Scientist: An asparagine sits in a loop of our target, the small ribosomal subunit protein uS4 from an unclassified Parcubacteria bacterium, facing the binding loops of a nanobody.

The target sequence is: MYKGPNRKFEKKQQQRFGDRRGGNRRMSGFGTQLLEKQRLRFVYGIREKVMKNYFAAASREGGDVVQAFRGLLERRLDNVVYRLGFASTRSQARQVVNHGHIFVNGRRINIPAHRVQPGDVVMIRTQSQNKGVFQPIKTTIKKHTPPAWMKLDADALSGTVVRIPSSQDVQDPINISLVVEFYSR

The starting nanobody is: QVQLQESGGGLVQAGGSLKLSCTASGLISSINNMGWFRQIARKKREFVASIISKNGRTNYLDSVKGRFIISRDDAKNTLYLQMNSLKPEDTAVYYCAAIRYPPGGGPDGSKRYWGQGTQVTVSS

Predicted complex (target, then binder):
Amino acid sequence: MYKGPNRKFEKKQQQRFGDRRGGNRRMSGFGTQLLEKQRLRFVYGIREKVMKNYFAAASREGGDVVQAFRGLLERRLDNVVYRLGFASTRSQARQVVNHGHIFVNGRRINIPAHRVQPGDVVMIRTQSQNKGVFQPIKTTIKKHTPPAWMKLDADALSGTVVRIPSSQDVQDPINISLVVEFYSR
Amino acid sequence: QVQLQESGGGLVQAGGSLKLSCTASGLISSINNMGWFRQIARKKREFVASIISKNGRTNYLDSVKGRFIISRDDAKNTLYLQMNSLKPEDTAVYYCAAIRYPPGGGPDGSKRYWGQGTQVTVSS
Repeated sequence: MYKGPNRKFEKKQQQRFGDRRGGNRRMSGFGTQLLEKQRLRFVYGIREKVMKNYFAAASREGGDVVQAFRGLLERRLDNVVYRLGFASTRSQARQVVNHGHIFVNGRRINIPAHRVQPGDVVMIRTQSQNKGVFQPIKTTIKKHTPPAWMKLDADALSGTVVRIPSSQDVQDPINISLVVEFYSR
Repeated sequence: QVQLQESGGGLVQAGGSLKLSCTASGLISSINNMGWFRQIARKKREFVASIISKNGRTNYLDSVKGRFIISRDDAKNTLYLQMNSLKPEDTAVYYCAAIRYPPGGGPDGSKRYWGQGTQVTVSS
């Protein structure tokens, strides 16, 4: 029911008085870039120092920095596990990798930052496939469509990296160009 | 160091067959994955087929599945690609590749090795 206007009005007045004057007006262009960079970090679950290292590596490649930067982020093993449908979130994918449930080229790799390459085969360890953490994916994986840079064998719970990913392979609203502008300052 | 040497390429008519070989030498004890890639003129190399050393599992590009067969002979340290029902679009330089994990490597500790390539040309 009607609660009276004073509660909402008081909250708006305090918010305007405190934060909005200082931040938004002086840094609208920089603030937009900073927010986009923070969104990208949260999507992949990586720390600022690691993100800066990916940007530096992408810049050294000598080509399209936007494509190279996104490619390095997409090639993380935790992200690949997520993209293949072996986990429902990247956070869960990171845990799955950390706990030793993922094989790359027949070798257990428990490093979420491990960089996949074309030809790599990423698989759920056979002895782990019946564990409870993987029960939810048993049915969803059969209908899962991985990005075009990977091939999924849903019956074997195995995926193959067939090429380097490009920005066209990623369907999120993050504007990588803004993040590149942020780090190019 | 791993050295890879391909052979068996050549000219063949559409519908024909070729068998590629790749002999590995050097520090081969830690090879985890071997495979074939191909490069069509002015394009990036694309994955064709691979075999995992530990369990023998094979993987294929969809467009070659059922026509190409990857195999290996561990006694000879040789990887094969039997290519059947060849099409003109299979024309490419075919490269052997190996992935090795040297002892003491970190998260980026894998090493990839390439052969020199062998030309396969399929005429119509």

Numbering runs sequentially along each chain, without an antibody scheme. How do they meet?

Colleague: All structures and outcomes here are computed, and no binder has been made or tested. That asparagine, target Asn105, touches binder Asn33 in CDR1, Ile52 in CDR2 and Tyr101 in CDR3. CDR3 also reaches the target's stretch from Ile111 to Asp120, while framework Phe37 and Phe47 cover Pro118, Gly119, Thr160 and Val162.

Scientist: Each round changes the running best, initially the starting nanobody. What does aspartate 108 to phenylalanine do in CDR3?

Colleague: Predicted binding is greatly reduced. Asp108 grazes target Arg115, while the variant cannot be placed reliably. A negative charge plausibly suits that positive neighbor better than an aromatic ring.

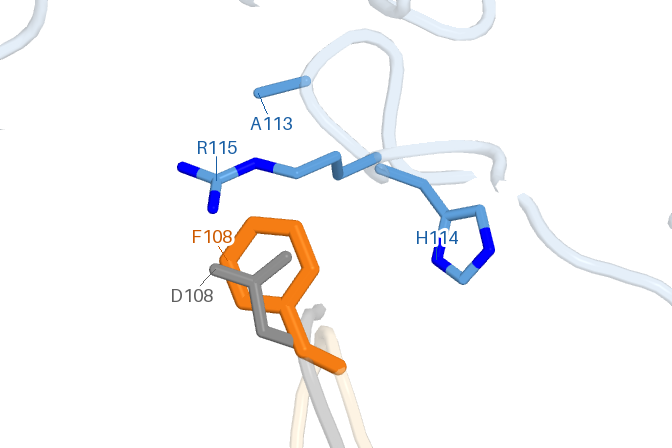
Aspartate 108 to phenylalanine near Ala113, His114 and Arg115, with the old side chain gray, the new one orange and target residues blue. The close-ups each come from a single predicted structure, whose polar contacts are dashed; the discussion ignores those that don't recur across predictions.

Scientist: Next door, what about proline 107 to valine?

Colleague: Computed binding goes down. Pro107 rests against target Ile111, and its backbone hydrogen-bonds to His114. With valine, the binding arrangement becomes uncertain.

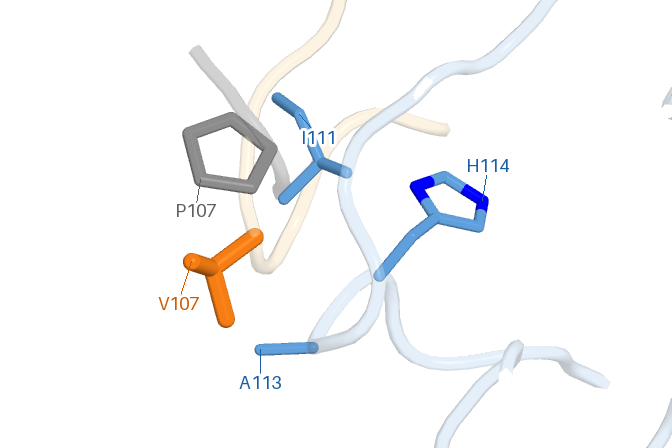
Proline 107 to valine, with target Ile111, Ala113 and His114.

Scientist: And proline 107 to isoleucine?

Colleague: That is predicted to weaken binding. Isoleucine keeps both interactions and also touches target Ala113, so the contacts don't explain the loss. Both replacements remove proline's ring, which may hold CDR3 in a useful shape.

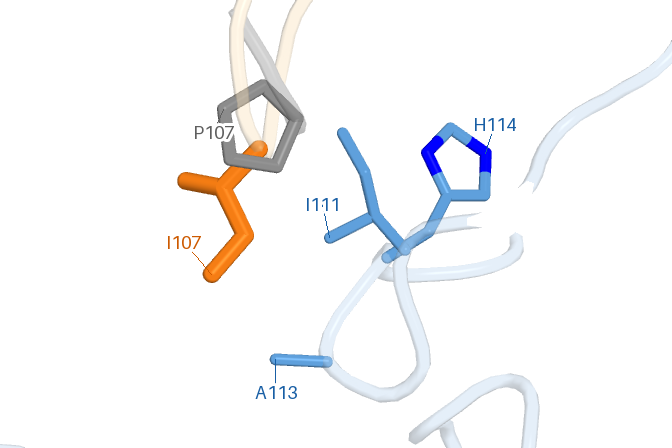
Proline 107 to isoleucine, with target Ile111, Ala113 and His114.

Scientist: How does isoleucine 99 to threonine fare, at the base of CDR3?

Colleague: Predicted binding is reduced. Ile99 only brushes target Asn105 and Asp120, and the smaller, more polar threonine gives no dependable complex to show why.

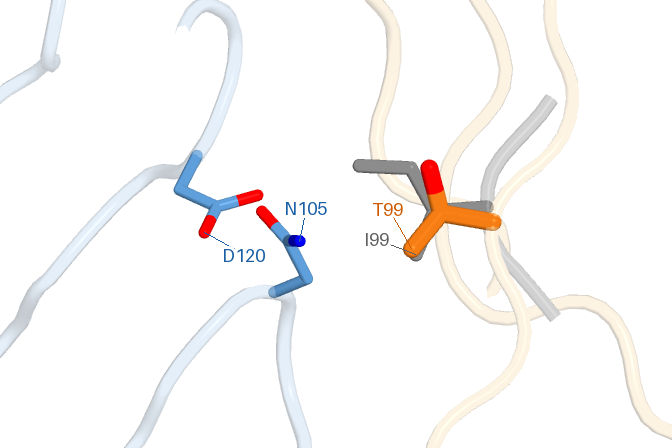
Isoleucine 99 to threonine, with target Asn105 and Asp120.

Scientist: What happens with asparagine 55 to aspartate in CDR2?

Colleague: Computed binding goes up, and this becomes the running best. Neither residue stays in touch with the target, so contacts offer no explanation. The negative charge might steady a loop that also carries Lys54 and Arg57, but that is a guess.

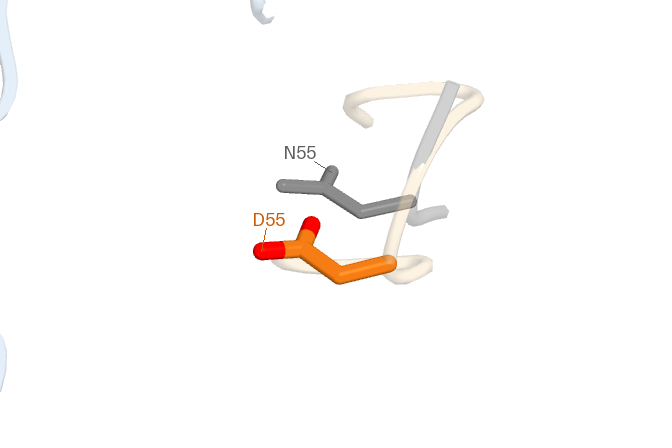
Asparagine 55 to aspartate, with no target residue close enough to draw.

Scientist: With Asp55 in place, what does isoleucine 99 to threonine do?

Colleague: This time predicted binding is improved, so the running best now carries both changes. Thr99 skims target Asn105 and Gln117, where isoleucine skimmed Asn105 and Asp120. Elsewhere, binder Lys54 settles against target Gly106, and binder Pro107 against Ala113. The benefit may be indirect, and the same change can evidently fare differently on another background.

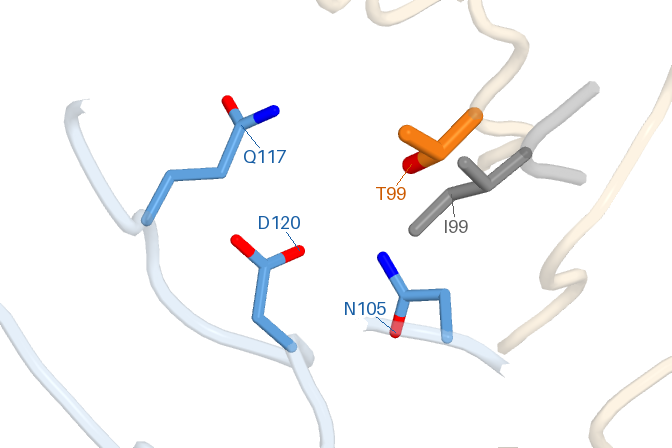
Isoleucine 99 to threonine, with target Asn105, Gln117 and Asp120.

Scientist: Back in CDR2, what about isoleucine 52 to glutamate?

Colleague: Computed binding drops sharply. Ile52 lies against target Asn105 and Val121, whereas glutamate makes no lasting contact. The nanobody shifts, losing the hydrogen bond from its Asn33 to the target's Gly119 backbone, along with packing on Gly106 and Ile109. A charge is probably costly against that greasy valine.

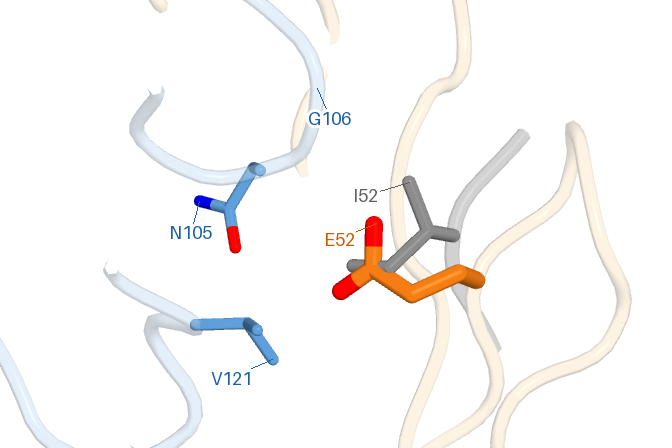
Isoleucine 52 to glutamate, with target Asn105, Gly106 and Val121.

Scientist: And arginine 57 to tryptophan, in the same loop?

Colleague: It is predicted to weaken binding greatly. Arg57 lightly touches target Asp153, Ala156 and Ser158, and the tryptophan variant has no trustworthy placement.

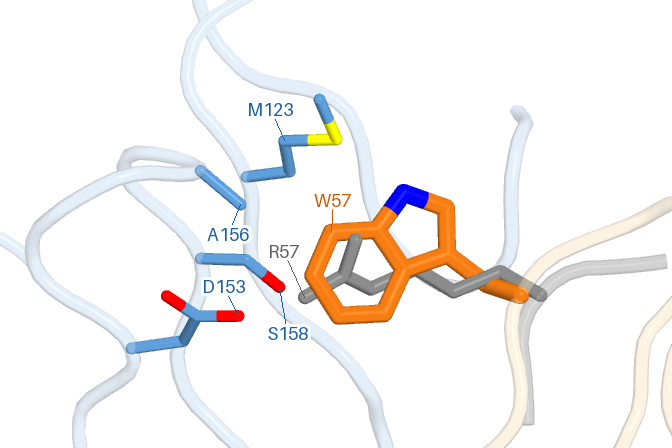
Arginine 57 to tryptophan, overlaid on the earlier design's pose, with target Met123, Asp153, Ala156 and Ser158.

Scientist: What about arginine 57 to tyrosine?

Colleague: Again predicted binding is much reduced, and the complex is uncertain. Both aromatics give up a flexible, positive side chain near target Asp153, so electrostatic attraction may matter despite the light contact.

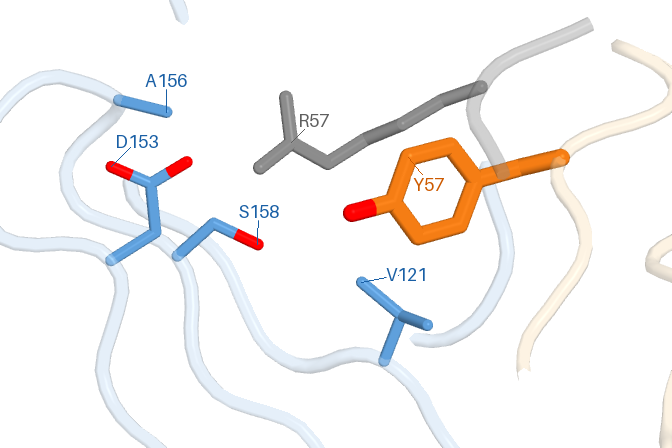
Arginine 57 to tyrosine, with target Val121, Asp153, Ala156 and Ser158.

Scientist: In CDR3, what comes of tyrosine 101 to phenylalanine?

Colleague: Computed binding goes down. In the running best, Tyr101 hydrogen-bonds to target Asn105 and leans on Arg107 and Ile109. Phenylalanine keeps that packing and adds Val104 and His114, but lacks the hydroxyl and loses the bond. Binder Asp108 also loses its salt bridge to Arg115, and binder Ser110 its hydrogen bond to Gln117. New bonds elsewhere, including binder Asn32 to Asn105, apparently don't compensate.

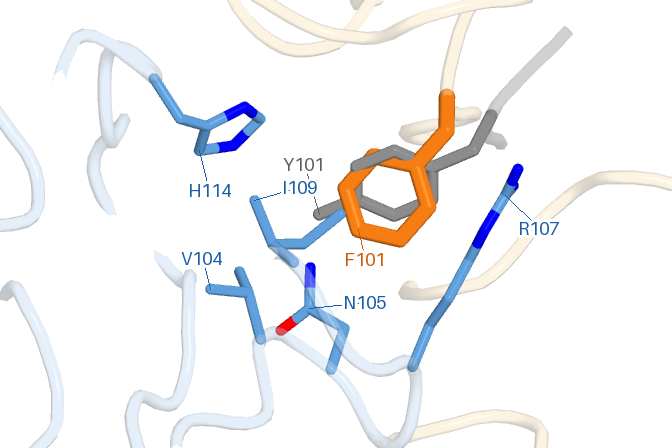
Tyrosine 101 to phenylalanine, with target Val104, Asn105, Arg107, Ile109 and His114.

Scientist: How about asparagine 59 to tryptophan, at the end of CDR2?

Colleague: Predicted binding falls steeply. Asn59 hydrogen-bonds to target Thr160; tryptophan instead spreads across Val121, Lys151, Asp153 and Ser158 through Thr160. Binder Phe47 loses its contact with Thr160, and the backbone of binder Tyr60 its bond to Lys151. The bulky ring seems to gain surface at its neighbors' expense.

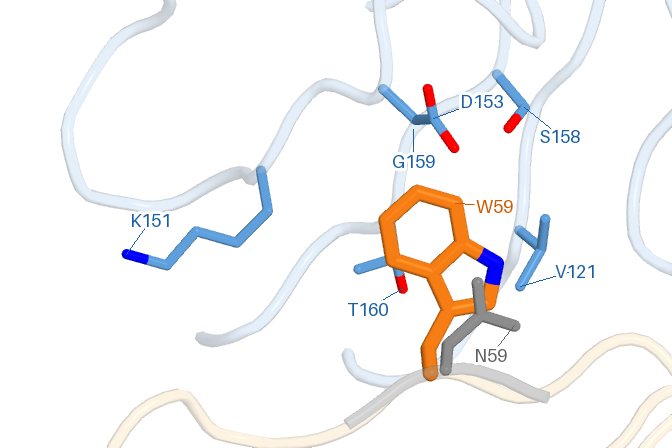
Asparagine 59 to tryptophan, with target Val121, Lys151, Asp153, Ser158, Gly159 and Thr160.

Scientist: What does serine 50 to isoleucine do at the start of CDR2?

Colleague: Predicted binding is greatly reduced. Serine grazes target Gly119 and Val121, and isoleucine grazes Asn105 and Gly119. Despite new contacts, such as binder Tyr101 bonding to Asp120, binder Asn33 loses its hold on both Asn105 and Gly119. The larger side chain may crowd it out.

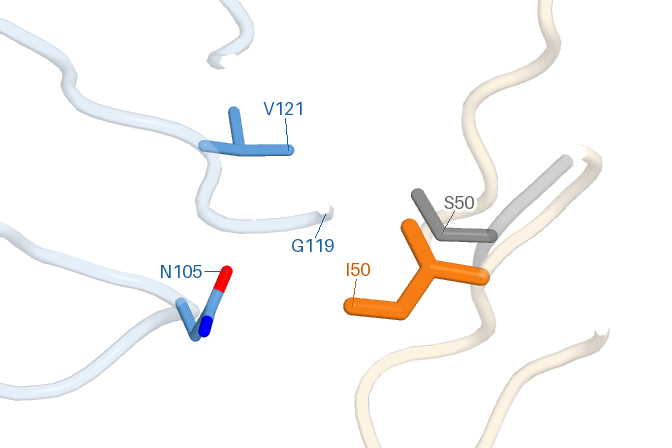
Serine 50 to isoleucine, with target Asn105, Gly119 and Val121.

Scientist: And isoleucine 52 to threonine?

Colleague: Computed binding goes far down. Threonine still touches target Val121 but no longer rests on Asn105. Together with the glutamate result, this suggests the position needs a nonpolar side chain that spans both.

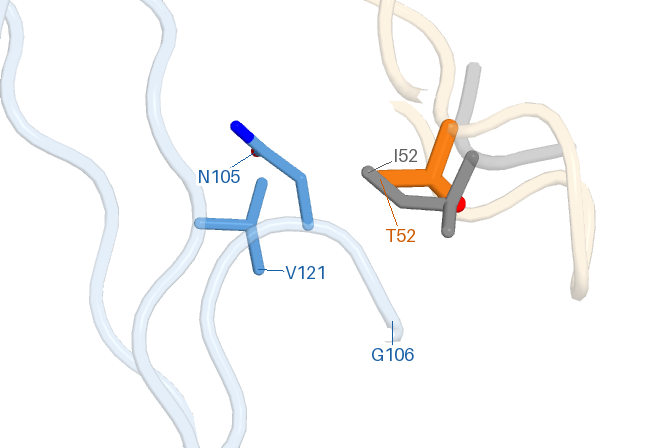
Isoleucine 52 to threonine, with target Asn105, Gly106 and Val121.

Scientist: In CDR1, what about asparagine 32 to threonine?

Colleague: That is predicted to weaken binding substantially. Asn32 brushes target Asn105 and Arg107, while threonine sits against Arg107. Binder Tyr101 switches its hydrogen bond from Asn105 to His114, so Asn32 may help keep that tyrosine aimed.

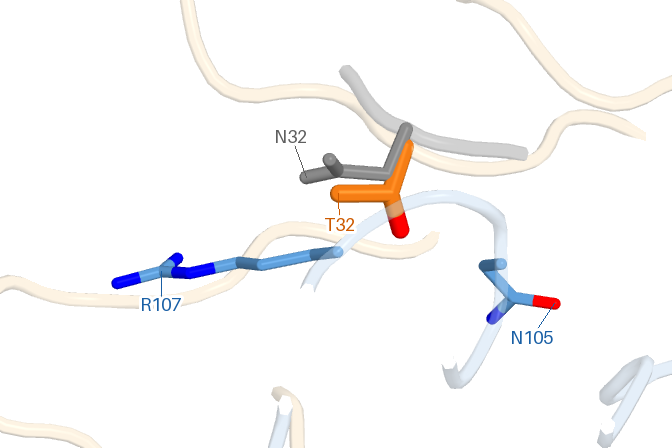
Asparagine 32 to threonine, with target Asn105 and Arg107.

Scientist: What follows from asparagine 33 to glutamate?

Colleague: A large fall in predicted binding. Asn33 nestles against target Asn105 and hydrogen-bonds to it and to the Gly119 backbone, whereas the variant finds no reliable fit. Glutamate is longer, cannot donate hydrogen bonds when charged, and might be repelled by target Asp120.

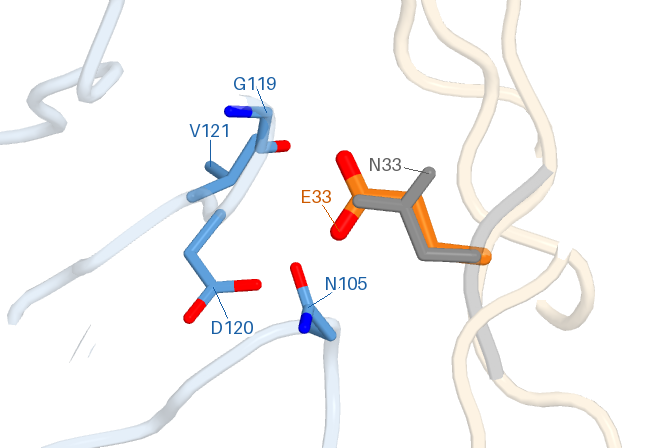
Asparagine 33 to glutamate, overlaid on the earlier design's pose, with target Asn105, Gly119, Asp120 and Val121.

Scientist: How does serine 50 to aspartate fare?

Colleague: Computed binding drops heavily. Serine's light touch on target Gly119 and Val121 gives way to an uncertain complex. Since isoleucine also fares poorly, this spot probably favors something small and neutral.

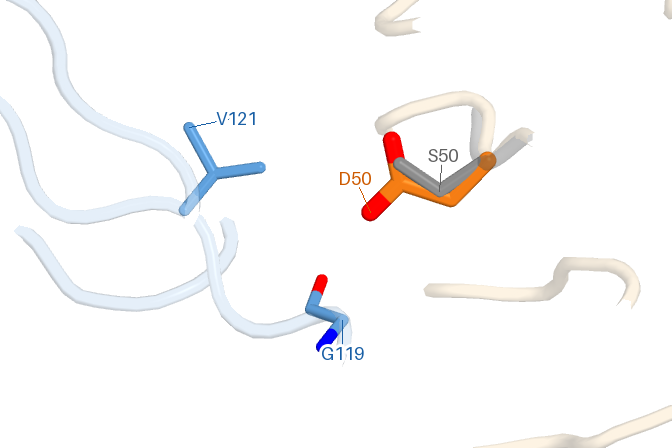
Serine 50 to aspartate, overlaid on the earlier design's pose, with target Gly119 and Val121.

Scientist: And arginine 112 to asparagine in CDR3?

Colleague: Predicted binding is strongly reduced. Arg112 lies along target Gln117, hydrogen-bonds to the Pro118 backbone and forms a salt bridge with Asp120. The variant has no dependable placement, plausibly because asparagine lacks both the reach and the charge.

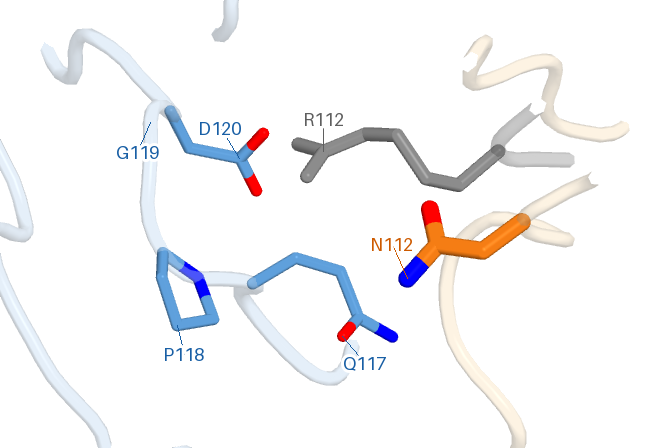
Arginine 112 to asparagine, with target Gln117, Pro118, Gly119 and Asp120.

Scientist: Which design is best overall?

Colleague: The one carrying asparagine 55 to aspartate and isoleucine 99 to threonine. Its predicted binding is greatly improved over the start, though the modelled interface is only moderately certain.

Its sequence is: QVQLQESGGGLVQAGGSLKLSCTASGLISSINNMGWFRQIARKKREFVASIISKDGRTNYLDSVKGRFIISRDDAKNTLYLQMNSLKPEDTAVYYCAATRYPPGGGPDGSKRYWGQGTQVTVSS

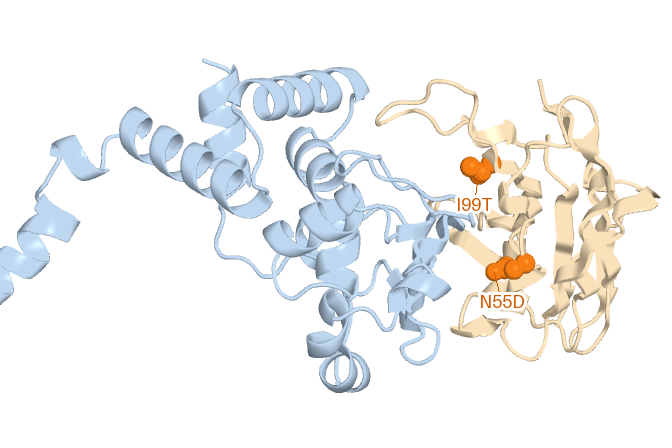
The whole final complex, with the target pale blue, the binder pale orange and side chains that differ from the start as orange spheres.

Scientist: So what does this target want from a binder?

Colleague: The predictions favor a close fit around target Asn105: hydrogen bonds from binder Asn33 and Tyr101, nonpolar Ile52 reaching across to Val121, and Asn32 and small Ser50 alongside. They favor complementary charges, with binder Arg112 at target Asp120, Asp108 at Arg115, and probably Arg57 near Asp153. Binder Pro107 suits the His114 loop, and compact, polar Asn59 suits Thr160. Framework Phe37 and Phe47 supply packing, though neither is varied here.

The predictions disfavor aromatics at binder positions 57, 59 and 108, acids at 33, 50 and 52, and extra packing that costs existing hydrogen bonds. The gains they favor lie at the margins of the interface: Asp55, and Thr99 once Asp55 is present.